# Following a minibinder's interface, change by change

The starting design is a 69-residue minibinder lying against a pyridoxamine 5'-phosphate oxidase family protein from Hyphomicrobiales. Nothing here is measured in a lab: every structure and outcome is a computed prediction.

Target: MGVREMTERESREVLAHRNVGHLACVHDNRPYVVPVHYAFDGEKLYVFSLAGQKVDWMRSNPNACLQVEESGEHHRWKSVLVQGTYQ

Starting design: EVHRADPDGGEGGYLEIPVPAEDDDSAVIEVLEAIIAQMERNNFPEDAEIIPLFKRLLAKHRRRRAAAQ

Predicted starting complex, target first:
């Protein structure tokens, strides 16, 4: 039924409580989504792909979005989107 | 149109995502240490097989850095 926007605090809690997310990136004007491991220390977002292939694509277009979700009881779930740029 | 690098409207800023070059061992080590630490803090059973993989990568980069000094 109802969907509500999470607060920044709730979003940061989800980021701290998970280890894997899906990283969206753009290469040659096409979107790609890959699973990555990540860490969030409250200030920086670290991402790493064990496959390694997408690193070169990240440098060609710096725009990225990380989606992290956390399932709760009774079909509740939380989804966090973090938009950012590669450095 | 699309999306600017504005990670969460609440802060009005965006998160920068470090993407170190593979041969920048110090930068890669920082990334791996942060990820391993978060996995160990969260301590999910499914990570028990993954953490060793990250630790082997970390050890590889630490050895490369030491050898280059």
């Amino acid at each position: 039924m109802g969907v509500r926007e999470m607060t920044e605090r709730e979003s940061r809690e989800v980021l701290a409580h998970r280890n894997v997310g899906h990283l969206a990136c753009v290469h040659d004007n096409r979107p790609y989504v890959v699973p990555v491991h990540y860490a969030f220390d409250g200030e920086k977002l670290y991402v790493f792909s064990l496959a390694g292939q997408k690193v070169d694509w990240m440098r060609s277009n710096p725009n990225a979005c990380l989606q992290v979700e956390e399932s709760g009881e009774h079909h509740r779930w939380k989804s966090v989107l973090v938009q950012g740029t590669y450095q | 149109e699309v999306h600017r690098a504005d990670p969460d409207g609440g802060e009005g800023g965006y998160l920068e995502i470090p993407v170190p070059a593979e041969d920048d061992d110090s930068a890669v080590i920082e990334v791996l240490e942060a990820i391993i630490a978060q996995m160990e803090r969260n301590n999910f059973p499914e990570d028990a097989e993954i953490i060793p993989l990250f630790k082997r990568l970390l050890a590889k980069h630490r050895r490369r850095r030491a050898a280059a000094q």

The binder's second strand pairs with the target backbone at Thr85 and Gln87. Its two helices cover target His37, Tyr46 and Phe48, while its Gln38 and Asn42 hydrogen-bond to the target's Leu15–Asn19 stretch. Every change is made to the binder, starting from the incumbent, the best design so far.

## Design 1

Should the binder carry p.Glu11Asp and p.Leu57Gln, its predicted affinity holds about steady. Loop position 11 makes no lasting contact either way. In the second helix, Leu57 rests on target Phe48, which glutamine only grazes, so this packing seems dispensable. The incumbent stays.

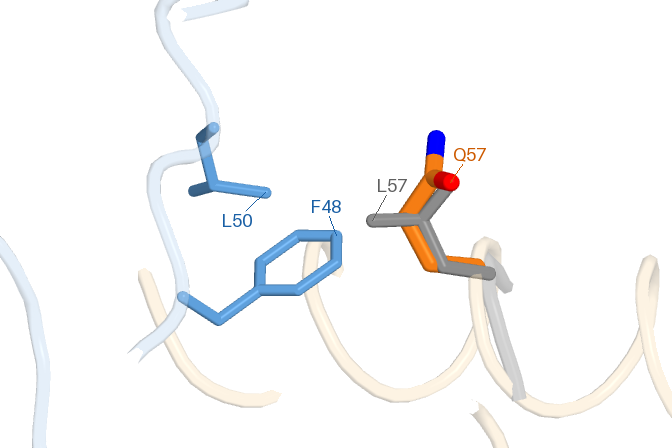
p.Leu57Gln beside target Phe48 and Leu50, with the old side chain gray, the new orange and target residues blue. These views use one predicted model apiece and draw its polar contacts as dashes; some don't hold up in repeat predictions, and the text doesn't count them.

## Design 2

What p.Ile35Val with p.Asn42Ser does to modelled binding is reduce it. In the first helix, the smaller valine keeps target Tyr38 but loses His37, Val47 and Phe48. Serine trades hydrogen bonds to target Ala16 and Asn19 for the His17 backbone. Either loss could matter, and neither change is kept.

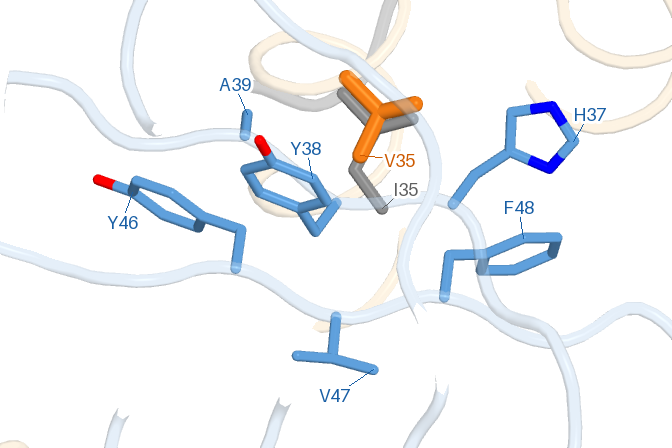
p.Ile35Val among target His37, Tyr38, Val47 and Phe48.

## Design 3

With p.Val19Ser and p.Leu53Ile, predicted affinity stays roughly level with the incumbent, which remains. Binder loop residue 19 exchanges packing against target Val55, Met58 and Tyr86 for a possibly compensating hydrogen bond to Arg59. Binder residue 53 skims target Leu50 either way.

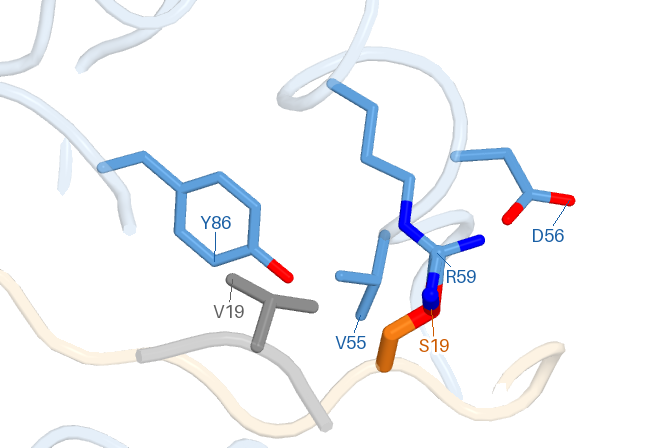
p.Val19Ser near target Val55 and Arg59, the old binder overlaid on the new pose.

## Design 4

In this binder, p.Gln38Glu sharply reduces predicted binding and is dropped. Gln38, in the first helix, hydrogen-bonds to the target backbone at Leu15, Arg18 and Phe40; the variant cannot be placed reliably. Glutamate is similar in shape but charged and lacks the amide's donor hydrogens, which backbone carbonyls here probably require.

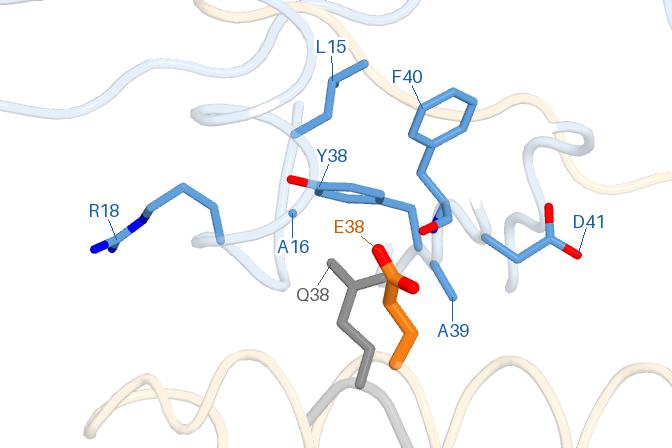
p.Gln38Glu overlaid on the earlier pose, near target Leu15, Arg18 and Phe40.

## Design 5

Should the binder carry p.Glu16Pro and p.Phe54Tyr, its affinity is expected to rise. In the second strand, proline retains target Gln87 and adds Lys44 packing and a backbone bond with Leu45. In the second helix, tyrosine preserves ring contacts with target His37, Phe48 and Leu50 and adds a hydrogen bond to His37. Either may help, and both enter the incumbent.

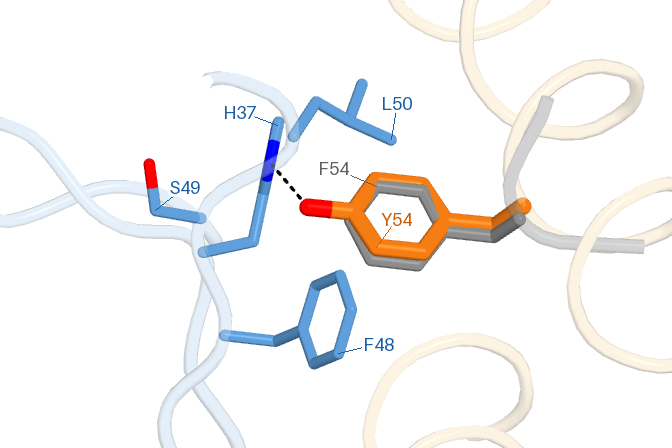
p.Phe54Tyr beside target His37, Phe48 and Leu50.

## Design 6

What p.Met39Gly with p.Phe44Arg does to computed binding is reduce it greatly. Glycine removes the first helix's methionine packing against target Asn19 and His37. The loop arginine forms a salt bridge with target Glu70 but approaches positively charged Arg18. Binder Asn42 and Asp47 also lose their hydrogen bonds to target Asn19, suggesting a wider disturbance. Both changes are discarded.

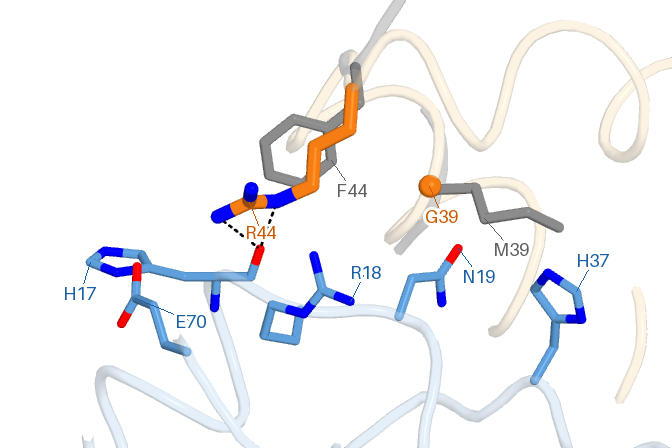
p.Met39Gly and p.Phe44Arg near target Arg18, Asn19, His37 and Glu70.

## Design 7

With p.Glu1Asn and p.Tyr14Gly, predicted affinity rises above the incumbent's. Binder residue 1, previously backbone-paired with target Trp77, now packs against it and hydrogen-bonds to its backbone. Glycine largely gives up tyrosine's contact with target Gln83 and Gly84, but a suppler loop may explain binder Gly13's new bond to target Thr85. Both changes carry forward, their contributions unresolved.

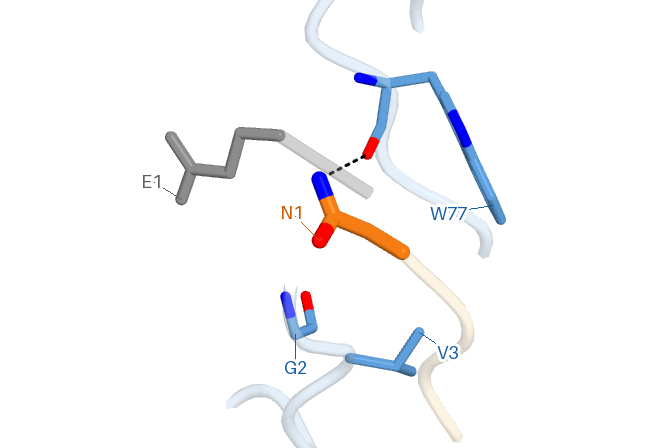
p.Glu1Asn near target Trp77, the old binder overlaid on the new pose.

## Design 8

In this binder, p.Pro7Leu with p.Ile17Leu reduces predicted binding. Loop residue 7, formerly just brushing target Glu8, gains packing there and on Ser11 and Val82, plus backbone pairing. In the second strand, Leu17 keeps its backbone bonds but loses packing against target Gly84 and Thr85. The incumbent stands.

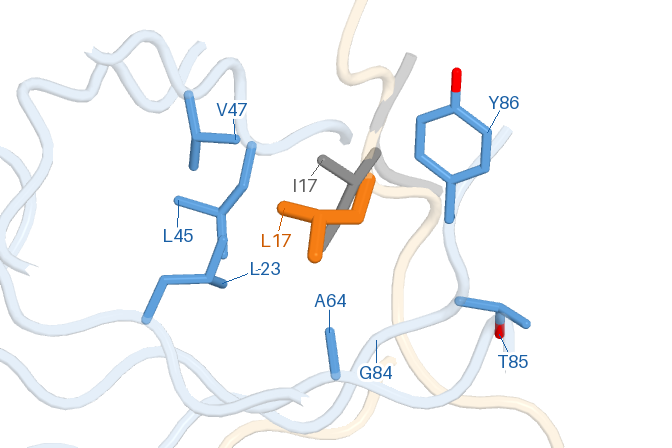
p.Ile17Leu among target Leu45, Val47, Gly84 and Thr85.

## Design 9

Should the binder carry p.Pro7Leu alone, its computed affinity holds about steady, and the change is not kept. Leucine again packs against target Glu8, Ser11 and Val82, yet the added contacts bring no evident benefit. This implicates p.Ile17Leu in the previous decline, perhaps because isoleucine's beta branching suits a strand better.

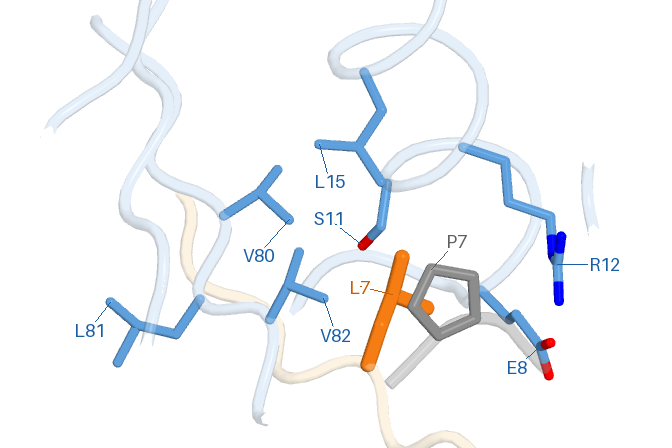
p.Pro7Leu near target Ser11 and Val82, the old binder overlaid on the new pose.

## Design 10

What p.Pro18Ile does to predicted binding is improve it. This second-strand position still touches target Lys44 and Tyr46, and now pairs with the backbone of Leu45 and Val47. Proline has no backbone NH, so supplying one plausibly completes the strand pairing. This design becomes the incumbent.

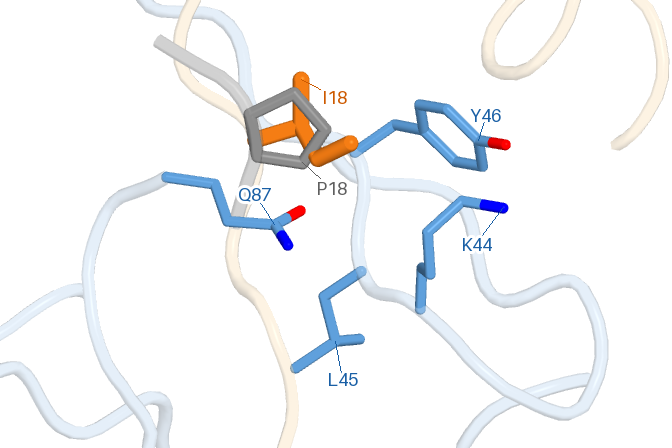
p.Pro18Ile beside target Lys44, Leu45 and Tyr46.

## Design 11

The p.Arg4Glu variant's modelled affinity stays about level with the incumbent, which remains. This first-strand residue swaps a backbone bond with target Met6 for packing against Leu81. Its charge appears to matter little.

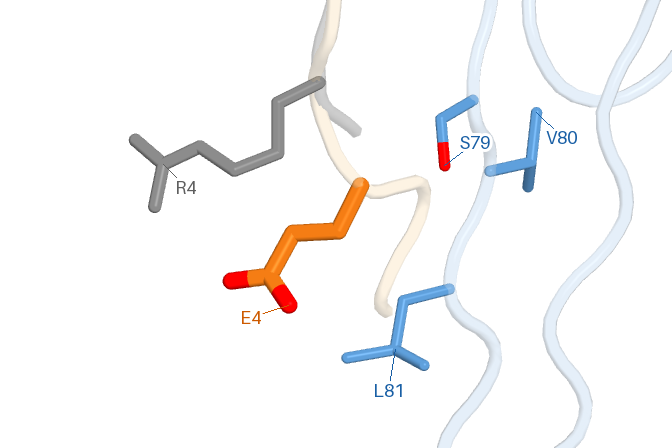
p.Arg4Glu near target Ser79 and Leu81, the old binder overlaid on the new pose.

## Design 12

In this binder, p.Asn1Gly with p.Arg4Glu hardly alters predicted binding. Glycine loses a glancing contact around target Trp77, while glutamate now meets target Arg4 and pairs with Ser79 instead of Met6. The binder's N-terminus seems to have several comparable placements. Neither change is kept.

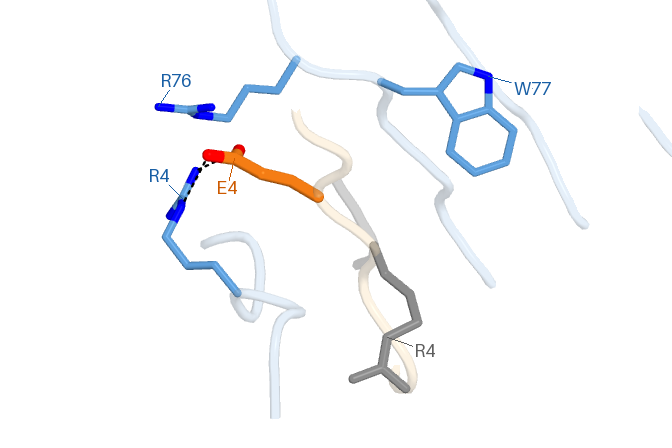
p.Arg4Glu near target Arg4 and Trp77, the old binder overlaid on the new pose.

## Design 13

Should the binder carry p.His3Tyr and p.Phe44His, its expected affinity barely moves. Tyrosine preserves first-strand packing against target Arg4, Met6 and Lys78 and adds backbone pairing with Trp77. Binder residue 44 shifts from target Arg18 to His17. One ring apparently substitutes for another, and the incumbent stays.

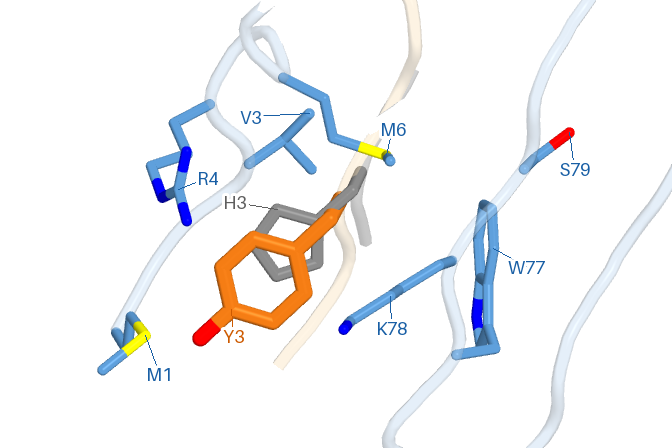
p.His3Tyr among target Arg4, Met6, Trp77 and Lys78.

## Design 14

What p.Ile18Val with p.Ile35Val does to computed binding is essentially nothing, so neither is adopted. Binder Val18 loses target Lys44 but keeps the backbone pairing. Binder Val35 again loses target Val47 and Phe48, so that loss alone may not explain design 2, although the incumbent has since changed.

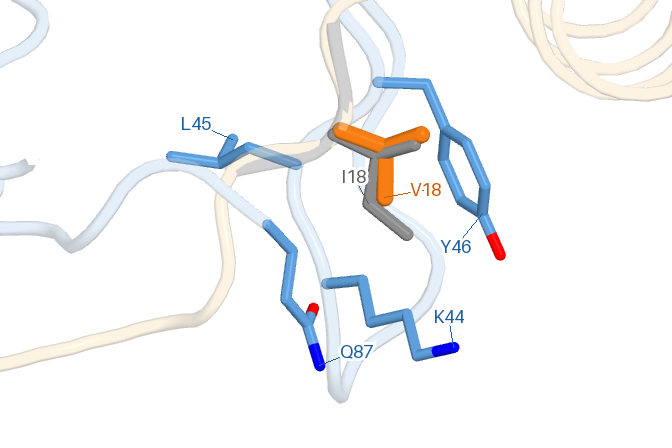
p.Ile18Val beside target Lys44, Leu45 and Tyr46.

## Design 15

The p.Ala34Tyr variant's predicted affinity stays near the incumbent's. From the first helix, tyrosine keeps target Tyr46 and reaches Asp41, while binder Glu30 loses its contact with target Tyr46. There seems to be room for bulk but little reward, and alanine stays.

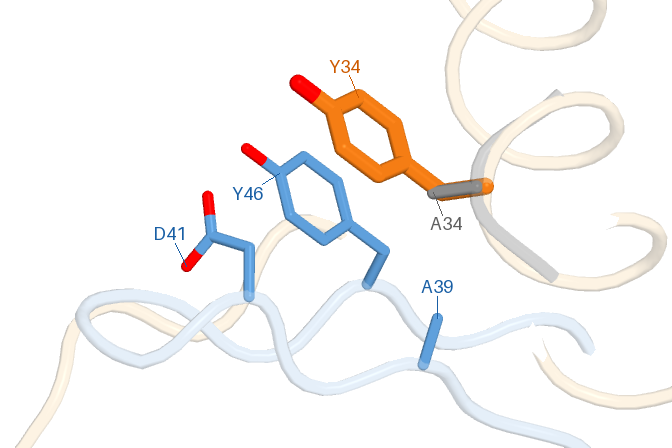
p.Ala34Tyr beside target Asp41 and Tyr46.

## Design 16

In this binder, p.Ile35Met with p.Tyr54His greatly reduces modelled binding. Methionine trades target Val47 for Ala39. Histidine retains only target Leu50, losing Phe48 and both packing and hydrogen bonding with His37. The smaller ring may cover this aromatic patch poorly, though methionine could share the blame. Both are dropped.

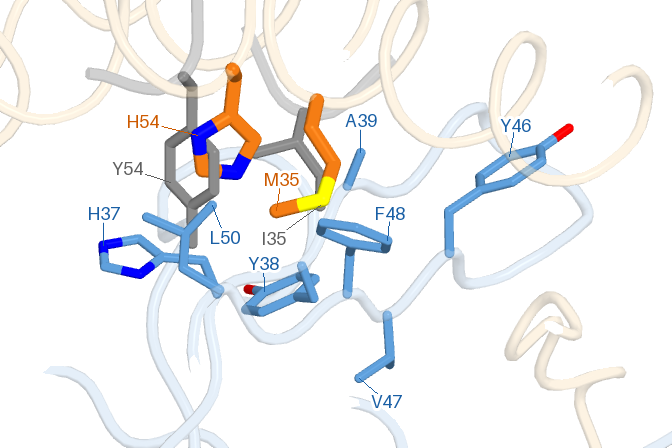
p.Ile35Met and p.Tyr54His over target His37, Phe48 and Leu50.

## Design 17

Should the binder carry p.Asn42Ser alone, its predicted affinity holds about steady, and the incumbent remains. Serine again bonds to the target's His17 backbone instead of Ala16 and Asn19. Design 2's decline may therefore require both of its changes, or the earlier binder.

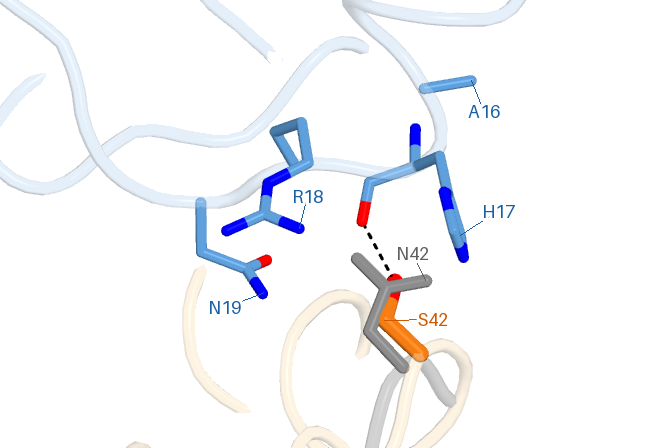
p.Asn42Ser beside target Ala16, His17 and Asn19.

## Design 18

What p.Val2Glu with p.Ile50Pro does to predicted binding is next to nothing. Glutamate gives up first-strand packing against target Val3 and Trp77. Proline settles against target His37, which isoleucine only brushed; proline often disrupts helices, but may be tolerated this early in the second one. Neither change is kept.

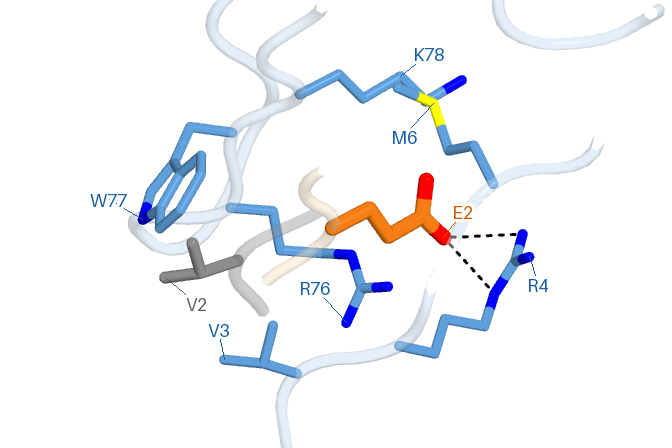
p.Val2Glu near target Val3 and Trp77.

## The best design

Design 10 is the best overall, predicted to bind far better than the start. It carries p.Glu1Asn, p.Tyr14Gly, p.Glu16Pro, p.Pro18Ile and p.Phe54Tyr.

Final design: NVHRADPDGGEGGGLPIIVPAEDDDSAVIEVLEAIIAQMERNNFPEDAEIIPLYKRLLAKHRRRRAAAQ

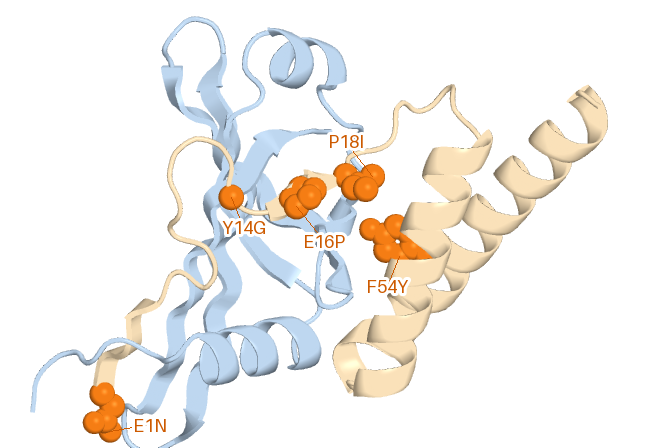
The final complex, target pale blue and binder pale orange, with side chains that differ from the start as orange spheres.

## What this target wants

The predictions favor a binder strand, residues 15–18, that pairs with both the target's Leu45–Val47 and Gln83–Gln87 segments. Isoleucine appears preferable to leucine at binder position 17. Position 18 favors isoleucine or valine over proline, although proline fits at 16.

In the binder's helices, they favor glutamine at 38, offering a neutral amide to the target backbone, and a branched hydrophobic residue at 35 with tyrosine at 54 to cover target His37 and Phe48. Methionine at binder position 39 and an uncharged ring at 44 suit the target's His17–Asn19 stretch.

The changes to avoid most are p.Gln38Glu, p.Met39Gly with p.Phe44Arg, and p.Ile35Met with p.Tyr54His. Binder positions 2–4, 7, 34 and 57 tolerate the substitutions tried, and added contacts there bring no clear predicted gain.